Scientist: The target is a DUF5071 domain-containing protein from Gammaproteobacteria.

Target sequence: MIPLSKHDLDSVEKLSAASDSEVIAILPDLFKWFEDCNWPVFPAICKRISKLQTGHQTEIKNVLLGQDVILKCNVVGHLFPLMDLAQVLQYRSLLQSLVDNASLEDFTEGLIDYVEIQLSRIAKNT

Starting minibinder: SEMREAIRAALKRLIGINLRDILAWADRLMESDPEAGEAVIAVLFEMKEERRERRRERFGEDRQ

Structure prediction before any mutation:
Amino acid sequence: MIPLSKHDLDSVEKLSAASDSEVIAILPDLFKWFEDCNWPVFPAICKRISKLQTGHQTEIKNVLLGQDVILKCNVVGHLFPLMDLAQVLQYRSLLQSLVDNASLEDFTEGLIDYVEIQLSRIAKNT
Amino acid sequence: SEMREAIRAALKRLIGINLRDILAWADRLMESDPEAGEAVIAVLFEMKEERRERRRERFGEDRQ
């Protein structure tokens, strides 16, 4: 289930049949593939993670509170749109903090645009 | 322009600075020197567009 390379589609295909418990057990390894959303394995990994209703909080918080803007962009810009709104709502305060404390790099990489989309989604549906 | 080049050089040294402080600076400049204030905003969006184009180039390289 953990890809051996960015092109290992056979390993990621197994993720669709895996249980939530199995995915959660390897979640840190799967999040390594969020480094580049253009890698062939990323869409399947992102889609599978988006279905989790629990067990994603530690890894997502680690990304959003960390220093890697590209990882943040891929989580907020590609993962969050696929997640149920109820799951995204858990991160509302963190999303607001990303806007309030945005760096120049956060802006130039497009993170703020992604965050504003999710904050707007939350505002329209709550 | 020499002004835009100076602004770009300054912002590159400040890449980790809070965006709010940069925008407050630009807002103050707009009151006293509108050309300078507009240049700060223009450079910010130029830097953003440059990053988007570099990401697009990597996209083409990574998909085979």

Colleague: All structures and binding outcomes here come from computation, not measurement.

Scientist: The first step swaps N18F and R51L into the binder. Loop residue N18 grazes the target's D100 to S103, while R51, in helix 3, packs against target T108 and salt-bridges E109.

Colleague: The pair is expected to reduce affinity sharply, and no reliable pose emerges. Leucine cannot pair with E109, a plausible cause, though the bulky phenylalanine may contribute.

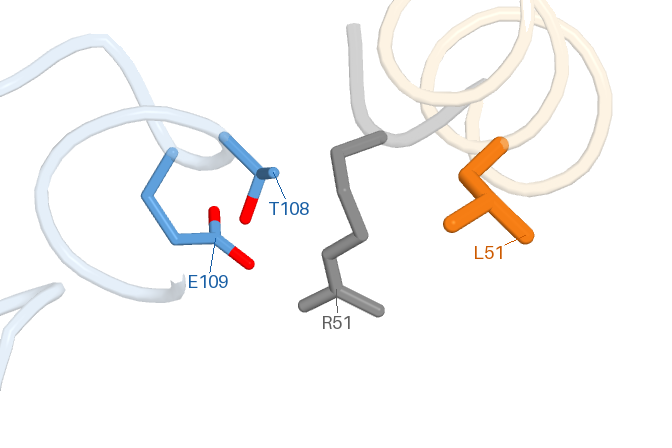
R51L is overlaid on the parent pose near T108 and E109, with the old side chain gray, the new one orange and target residues blue. Each close-up shows one of several predicted models, with close polar atoms joined by dashes; only those that persist from model to model count as bonds in the text.

Scientist: What about F45V and F59Y? Both sit in helix 3, against the target's F107 and N38 respectively.

Colleague: Expected affinity is about the same, so the parent sequence stays. V45 loses its contact, while Y59 keeps its packing and adds a backbone hydrogen bond to N38. Either the effects cancel or both are small.

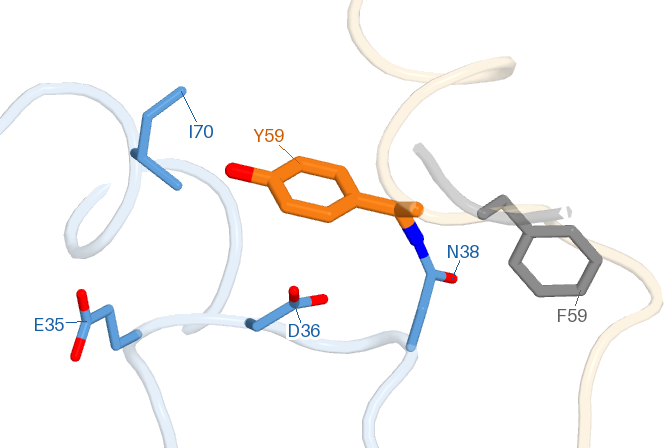
F59Y is shown with target E35, D36, N38 and I70.

Scientist: Next come I15V, I22L and R63T. Loop residue I15 packs on target L104 and E105, bonding to E105's backbone. I22, in helix 2, touches L104, and R63 skims target C37 and N38.

Colleague: No real change in affinity is predicted. V15 trades packing for backbone bonds to both L104 and E105, L22 still meets L104, and T63 has no lasting contact. Binder R20 gains a salt bridge to target D100, without evident benefit.

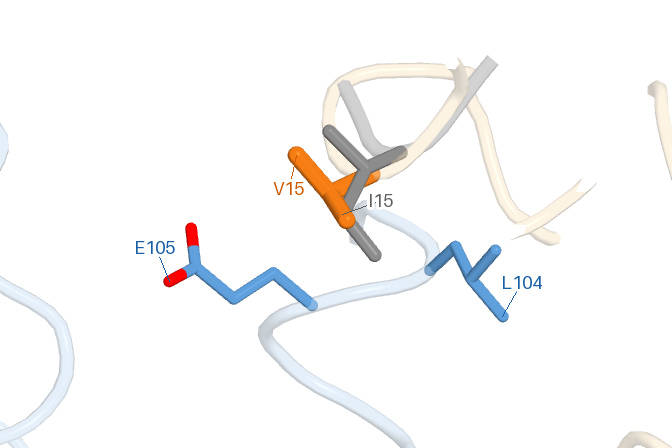
I15V is shown beside target L104 and E105.

Scientist: And K48W with R55Y, in helix 3? K48 lies against target F107 and T108 and pairs with D113. R55 bonds to both the side chain and backbone of target E109.

Colleague: A large reduction in affinity is expected, with no trustworthy pose. Neutral aromatics probably suit this acidic patch poorly, since neither can form a salt bridge.

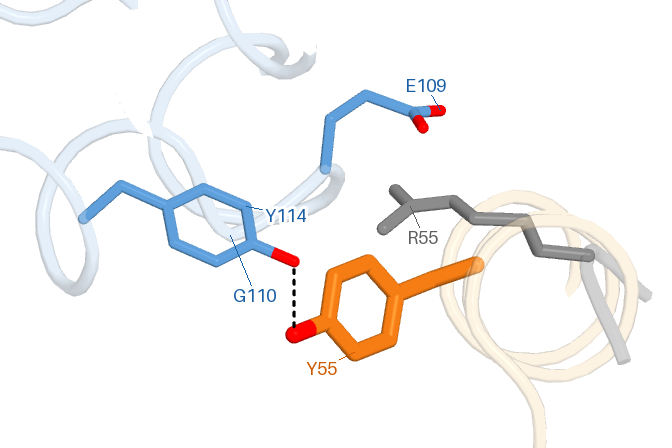
R55Y is shown with target E109, G110 and Y114.

Scientist: Suppose we combine L44Q, R51Q and F59Y. L44, in helix 3, brushes target L104, F107 and T108, while R51 pairs with E109 and F59 rests on N38.

Colleague: That is expected to reduce affinity greatly, leaving the pose uncertain. F59Y was tolerated earlier, so I suspect the glutamines: one brings polarity to a greasy patch, and the other removes a charge.

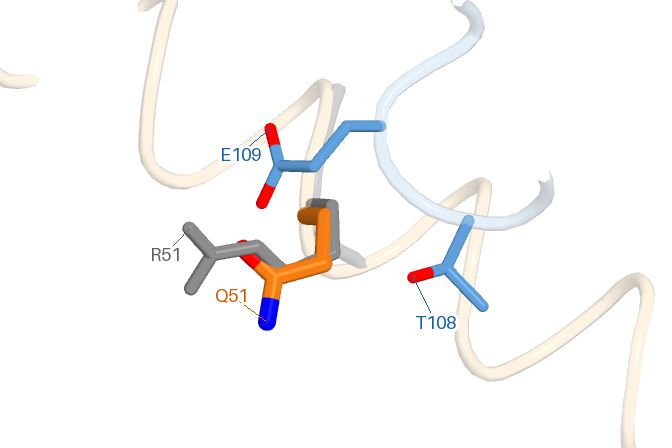
R51Q is overlaid on the parent pose by target T108 and E109.

Scientist: How about I17Y and M47S? I17, in the loop, makes a backbone hydrogen bond with target L104, and M47, in helix 3, leans on target T108.

Colleague: Expected affinity falls steeply, and the binder finds no dependable placement. Tyrosine might distort the loop, or serine might leave a gap, but the two can't be separated.

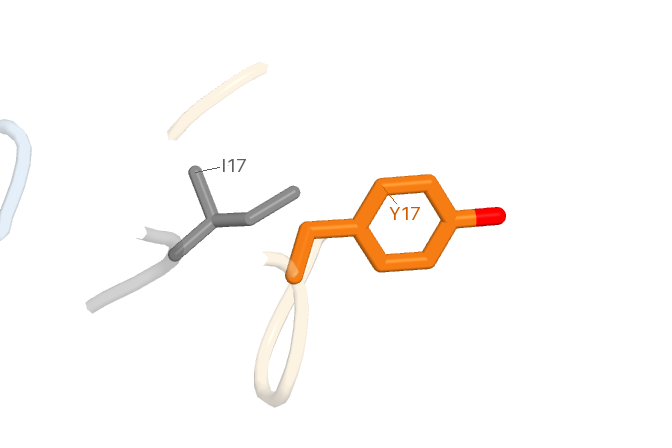
I17Y is overlaid on the parent pose, with no target residue near enough to draw.

Scientist: Now take I15G with F59Y, changing the residue on target L104 and E105 and the one on N38.

Colleague: Affinity is expected to hold roughly level. Y59 still packs on N38, but G15 loses its contacts, binder L11 leaves L104, and binder R58 loses its salt bridge to target D36. Those contacts seem dispensable here.

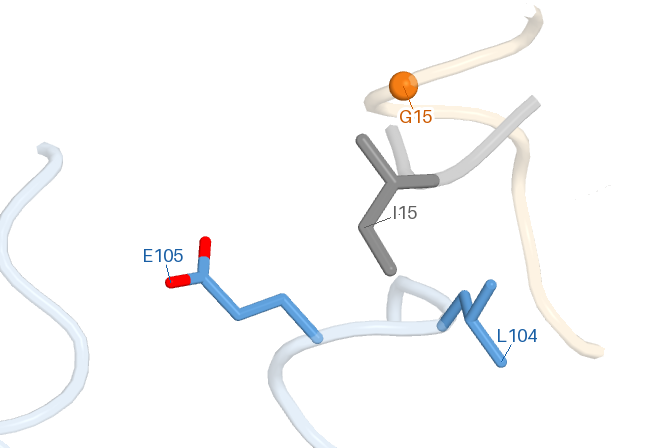
I15G is shown next to target L104 and E105.

Scientist: What do N18P, R20F and M47V do? N18 skirts target D100 to S103, R20 in helix 2 hydrogen-bonds to D100's backbone, and M47 touches T108.

Colleague: They are expected to reduce affinity, so we keep the parent sequence. P18 lightly touches target A102 to L104, and V47 still meets T108. F20 only grazes A102, so the lost D100 bond may be the cost.

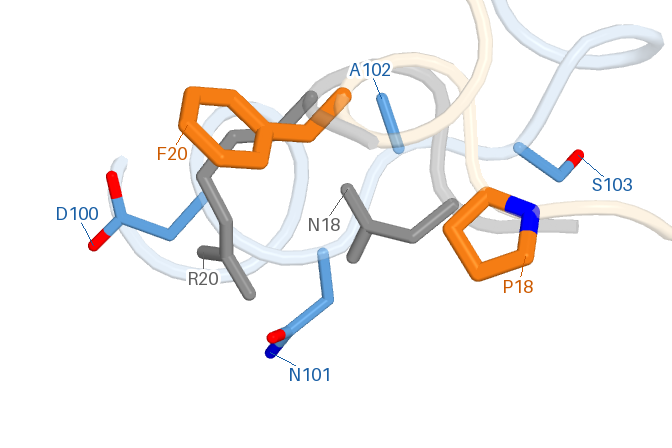
N18P and R20F are shown along target D100 to S103.

Scientist: Then L44K, M47L and F59L? L44 is at the fringe of target L104, F107 and T108, M47 sits on T108, and F59 on N38.

Colleague: The prediction is a heavy loss of affinity, without a settled pose. Lysine's charge beside hydrophobic L104 and F107 is a likely problem, though either leucine could matter.

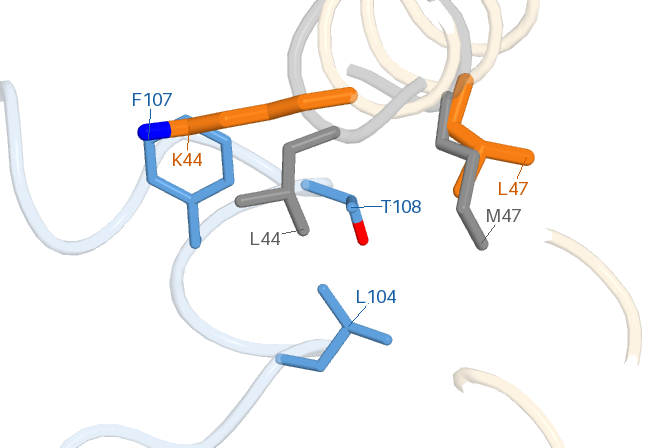
L44K and M47L are overlaid on the parent pose by target L104, F107 and T108.

Scientist: Consider L11V, I22E and F45L. L11, in helix 1, and I22 both contact target L104, and F45 contacts F107.

Colleague: These are expected to reduce affinity drastically, and no convincing pose remains. Position 45 tolerated valine, so suspicion falls more on burying glutamate beside L104, perhaps worsened by shortening L11.

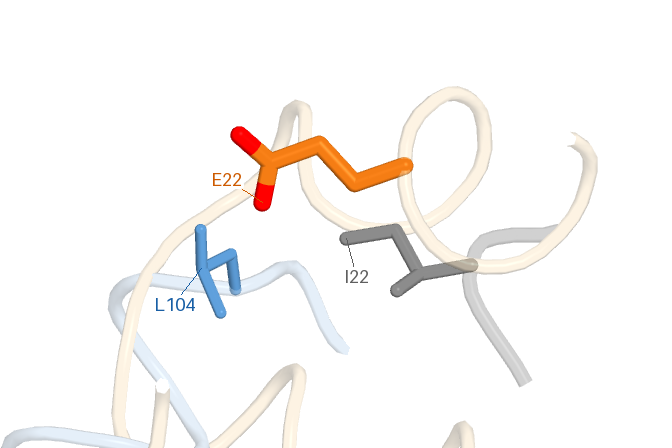
I22E is overlaid on the parent pose near target L104.

Scientist: What if R51K and R55I replace the arginines that pair with target E109?

Colleague: Lower affinity is expected, and the pose is doubtful. Isoleucine cannot make a salt bridge, and lysine, though positive, may not reproduce arginine's reach and hydrogen bonding.

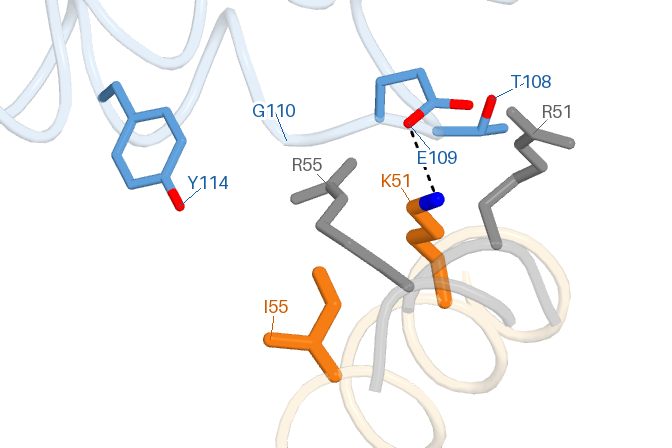
R51K and R55I are shown with target T108, E109, G110 and Y114.

Scientist: And G16D with M47R? G16, in the loop, just brushes target S103, while M47 packs against T108.

Colleague: Here the expected reduction in affinity is large, with no credible pose. The loop may need glycine's flexibility, or arginine may fit badly near target L104 and T108.

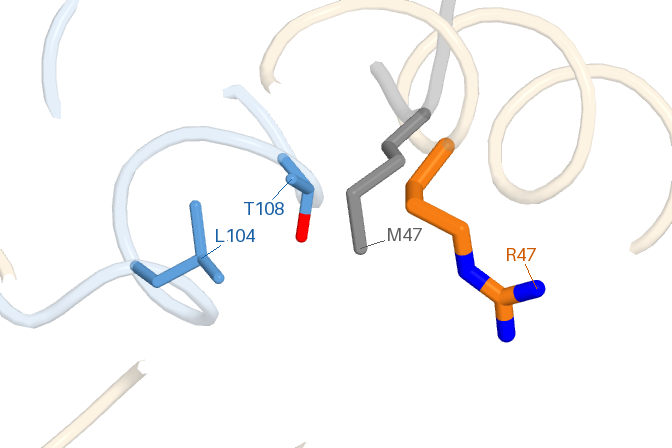
M47R is overlaid on the parent pose by target L104 and T108.

Scientist: The next step is I17V and N18P. I17 shares a backbone bond with target L104, and N18 lies loosely along D100 to S103.

Colleague: This is expected to enhance affinity greatly, and it becomes the parent sequence. V17 keeps the bond, and P18 only skims target A102 to L104. Binder L44 now packs on L104, while I22 leaves it and L19 stops packing on A102. Those shifts hardly explain the gain. Proline may stiffen the loop into a suitable shape, but it also appeared in an unfavorable step, so it can't take sole credit.

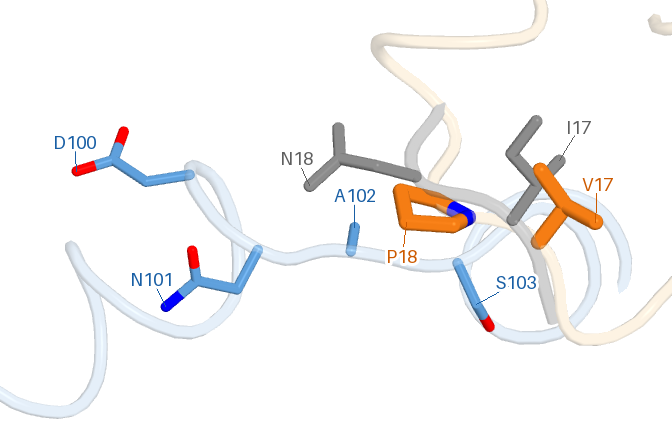
I17V and N18P are shown with target D100 to S103.

Scientist: On that parent, what about L44I, F45Y and R56E in helix 3? L44 touches target L104, F45 touches F107, and R56 has no stable target contact.

Colleague: The trio is expected to enhance affinity, and all are carried forward. I44 reaches both L104 and F107, Y45 stays on F107, and E56 remains off the interface. Isoleucine's branching may fill the hydrophobic patch better, though no swap is isolated.

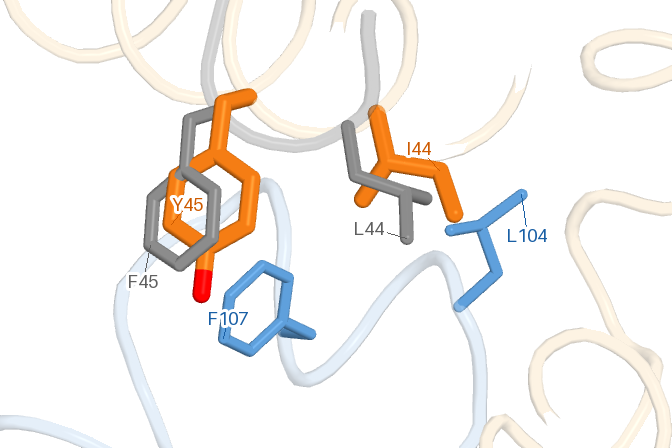
L44I and F45Y are shown against target L104 and F107.

Scientist: How do E2P, A42E and D62P fare? E2 and A42 make no lasting target contact. D62, late in helix 3, packs on target N38, close to the like-charged D36.

Colleague: Expected affinity is essentially unchanged, and the parent sequence stands. None of the new residues holds a target contact. Relieving repulsion may offset the lost packing, or this edge may matter little.

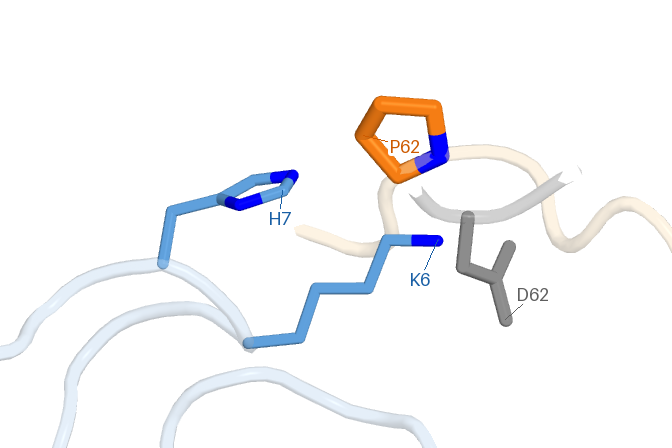
D62P is shown near target K6 and H7, with the old binder overlaid on the new pose.

Scientist: What about L19Y, R20L and R51T? L19, in helix 2, packs on target F107 and bonds backbone to backbone with A102. R20 bonds to D100, and R51 pairs with E109.

Colleague: Together they are expected to reduce affinity. Y19 keeps its contacts and adds packing on target A102 to L104, but L20 loses D100, and T51 merely touches E109. The extra packing apparently cannot replace the arginines' polar bonds.

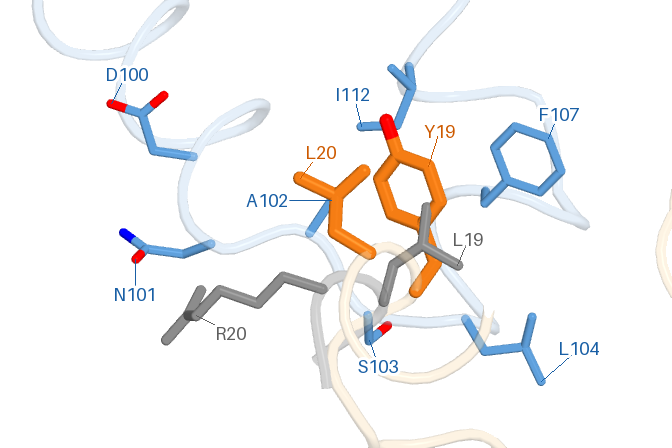
L19Y and R20L are shown with target D100 to L104, F107 and I112.

Scientist: And Y45F, K48R and R51F? Y45 rests on target F107, K48 touches F107 and T108 and pairs with D113, and R51 touches T108 and pairs with E109.

Colleague: Affinity is expected to drop sharply. The packing persists and R48 still pairs with D113, but F51 cannot salt-bridge E109. That is the likeliest cause, since every step replacing R51 is unfavorable, although it never changes alone.

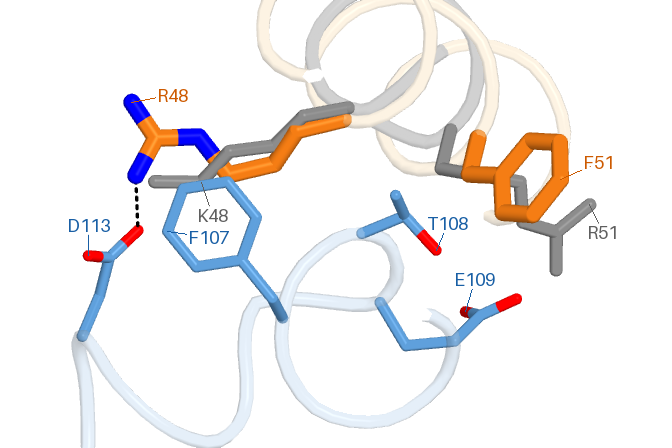
K48R and R51F are shown with target F107, T108, E109 and D113.

Scientist: Which design is best overall?

Colleague: The one carrying I17V, N18P, L44I, F45Y and R56E. It has a confidently modelled interface and is expected to enhance affinity greatly over the start.

Final sequence: SEMREAIRAALKRLIGVPLRDILAWADRLMESDPEAGEAVIAVIYEMKEERRERREERFGEDRQ

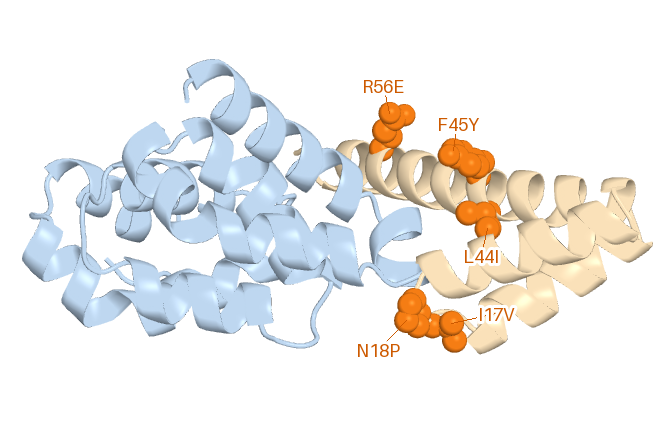
The final complex shows the target in pale blue, the binder in pale orange and the changed side chains as orange spheres.

Scientist: So what does this target want from a binder?

Colleague: The predictions favor hydrophobic packing around the target's L104 and F107, supplied by binder L11, L19, I44 and Y45. They favor backbone bonds from binder 17 and 19 to target L104 and A102, with valine and proline at 17 and 18, and arginine at 20 to reach D100's backbone. The target's acidic side calls for long, positive side chains: binder R51 and R55 for E109, and K48 for D113.

Binder positions 15, 45, 59 and 62 appear more forgiving. The predictions argue against replacing R51, stripping the neighboring positive charges, or putting polar or charged residues at 22, 44 and 47, though each warning rests on swaps made in combination.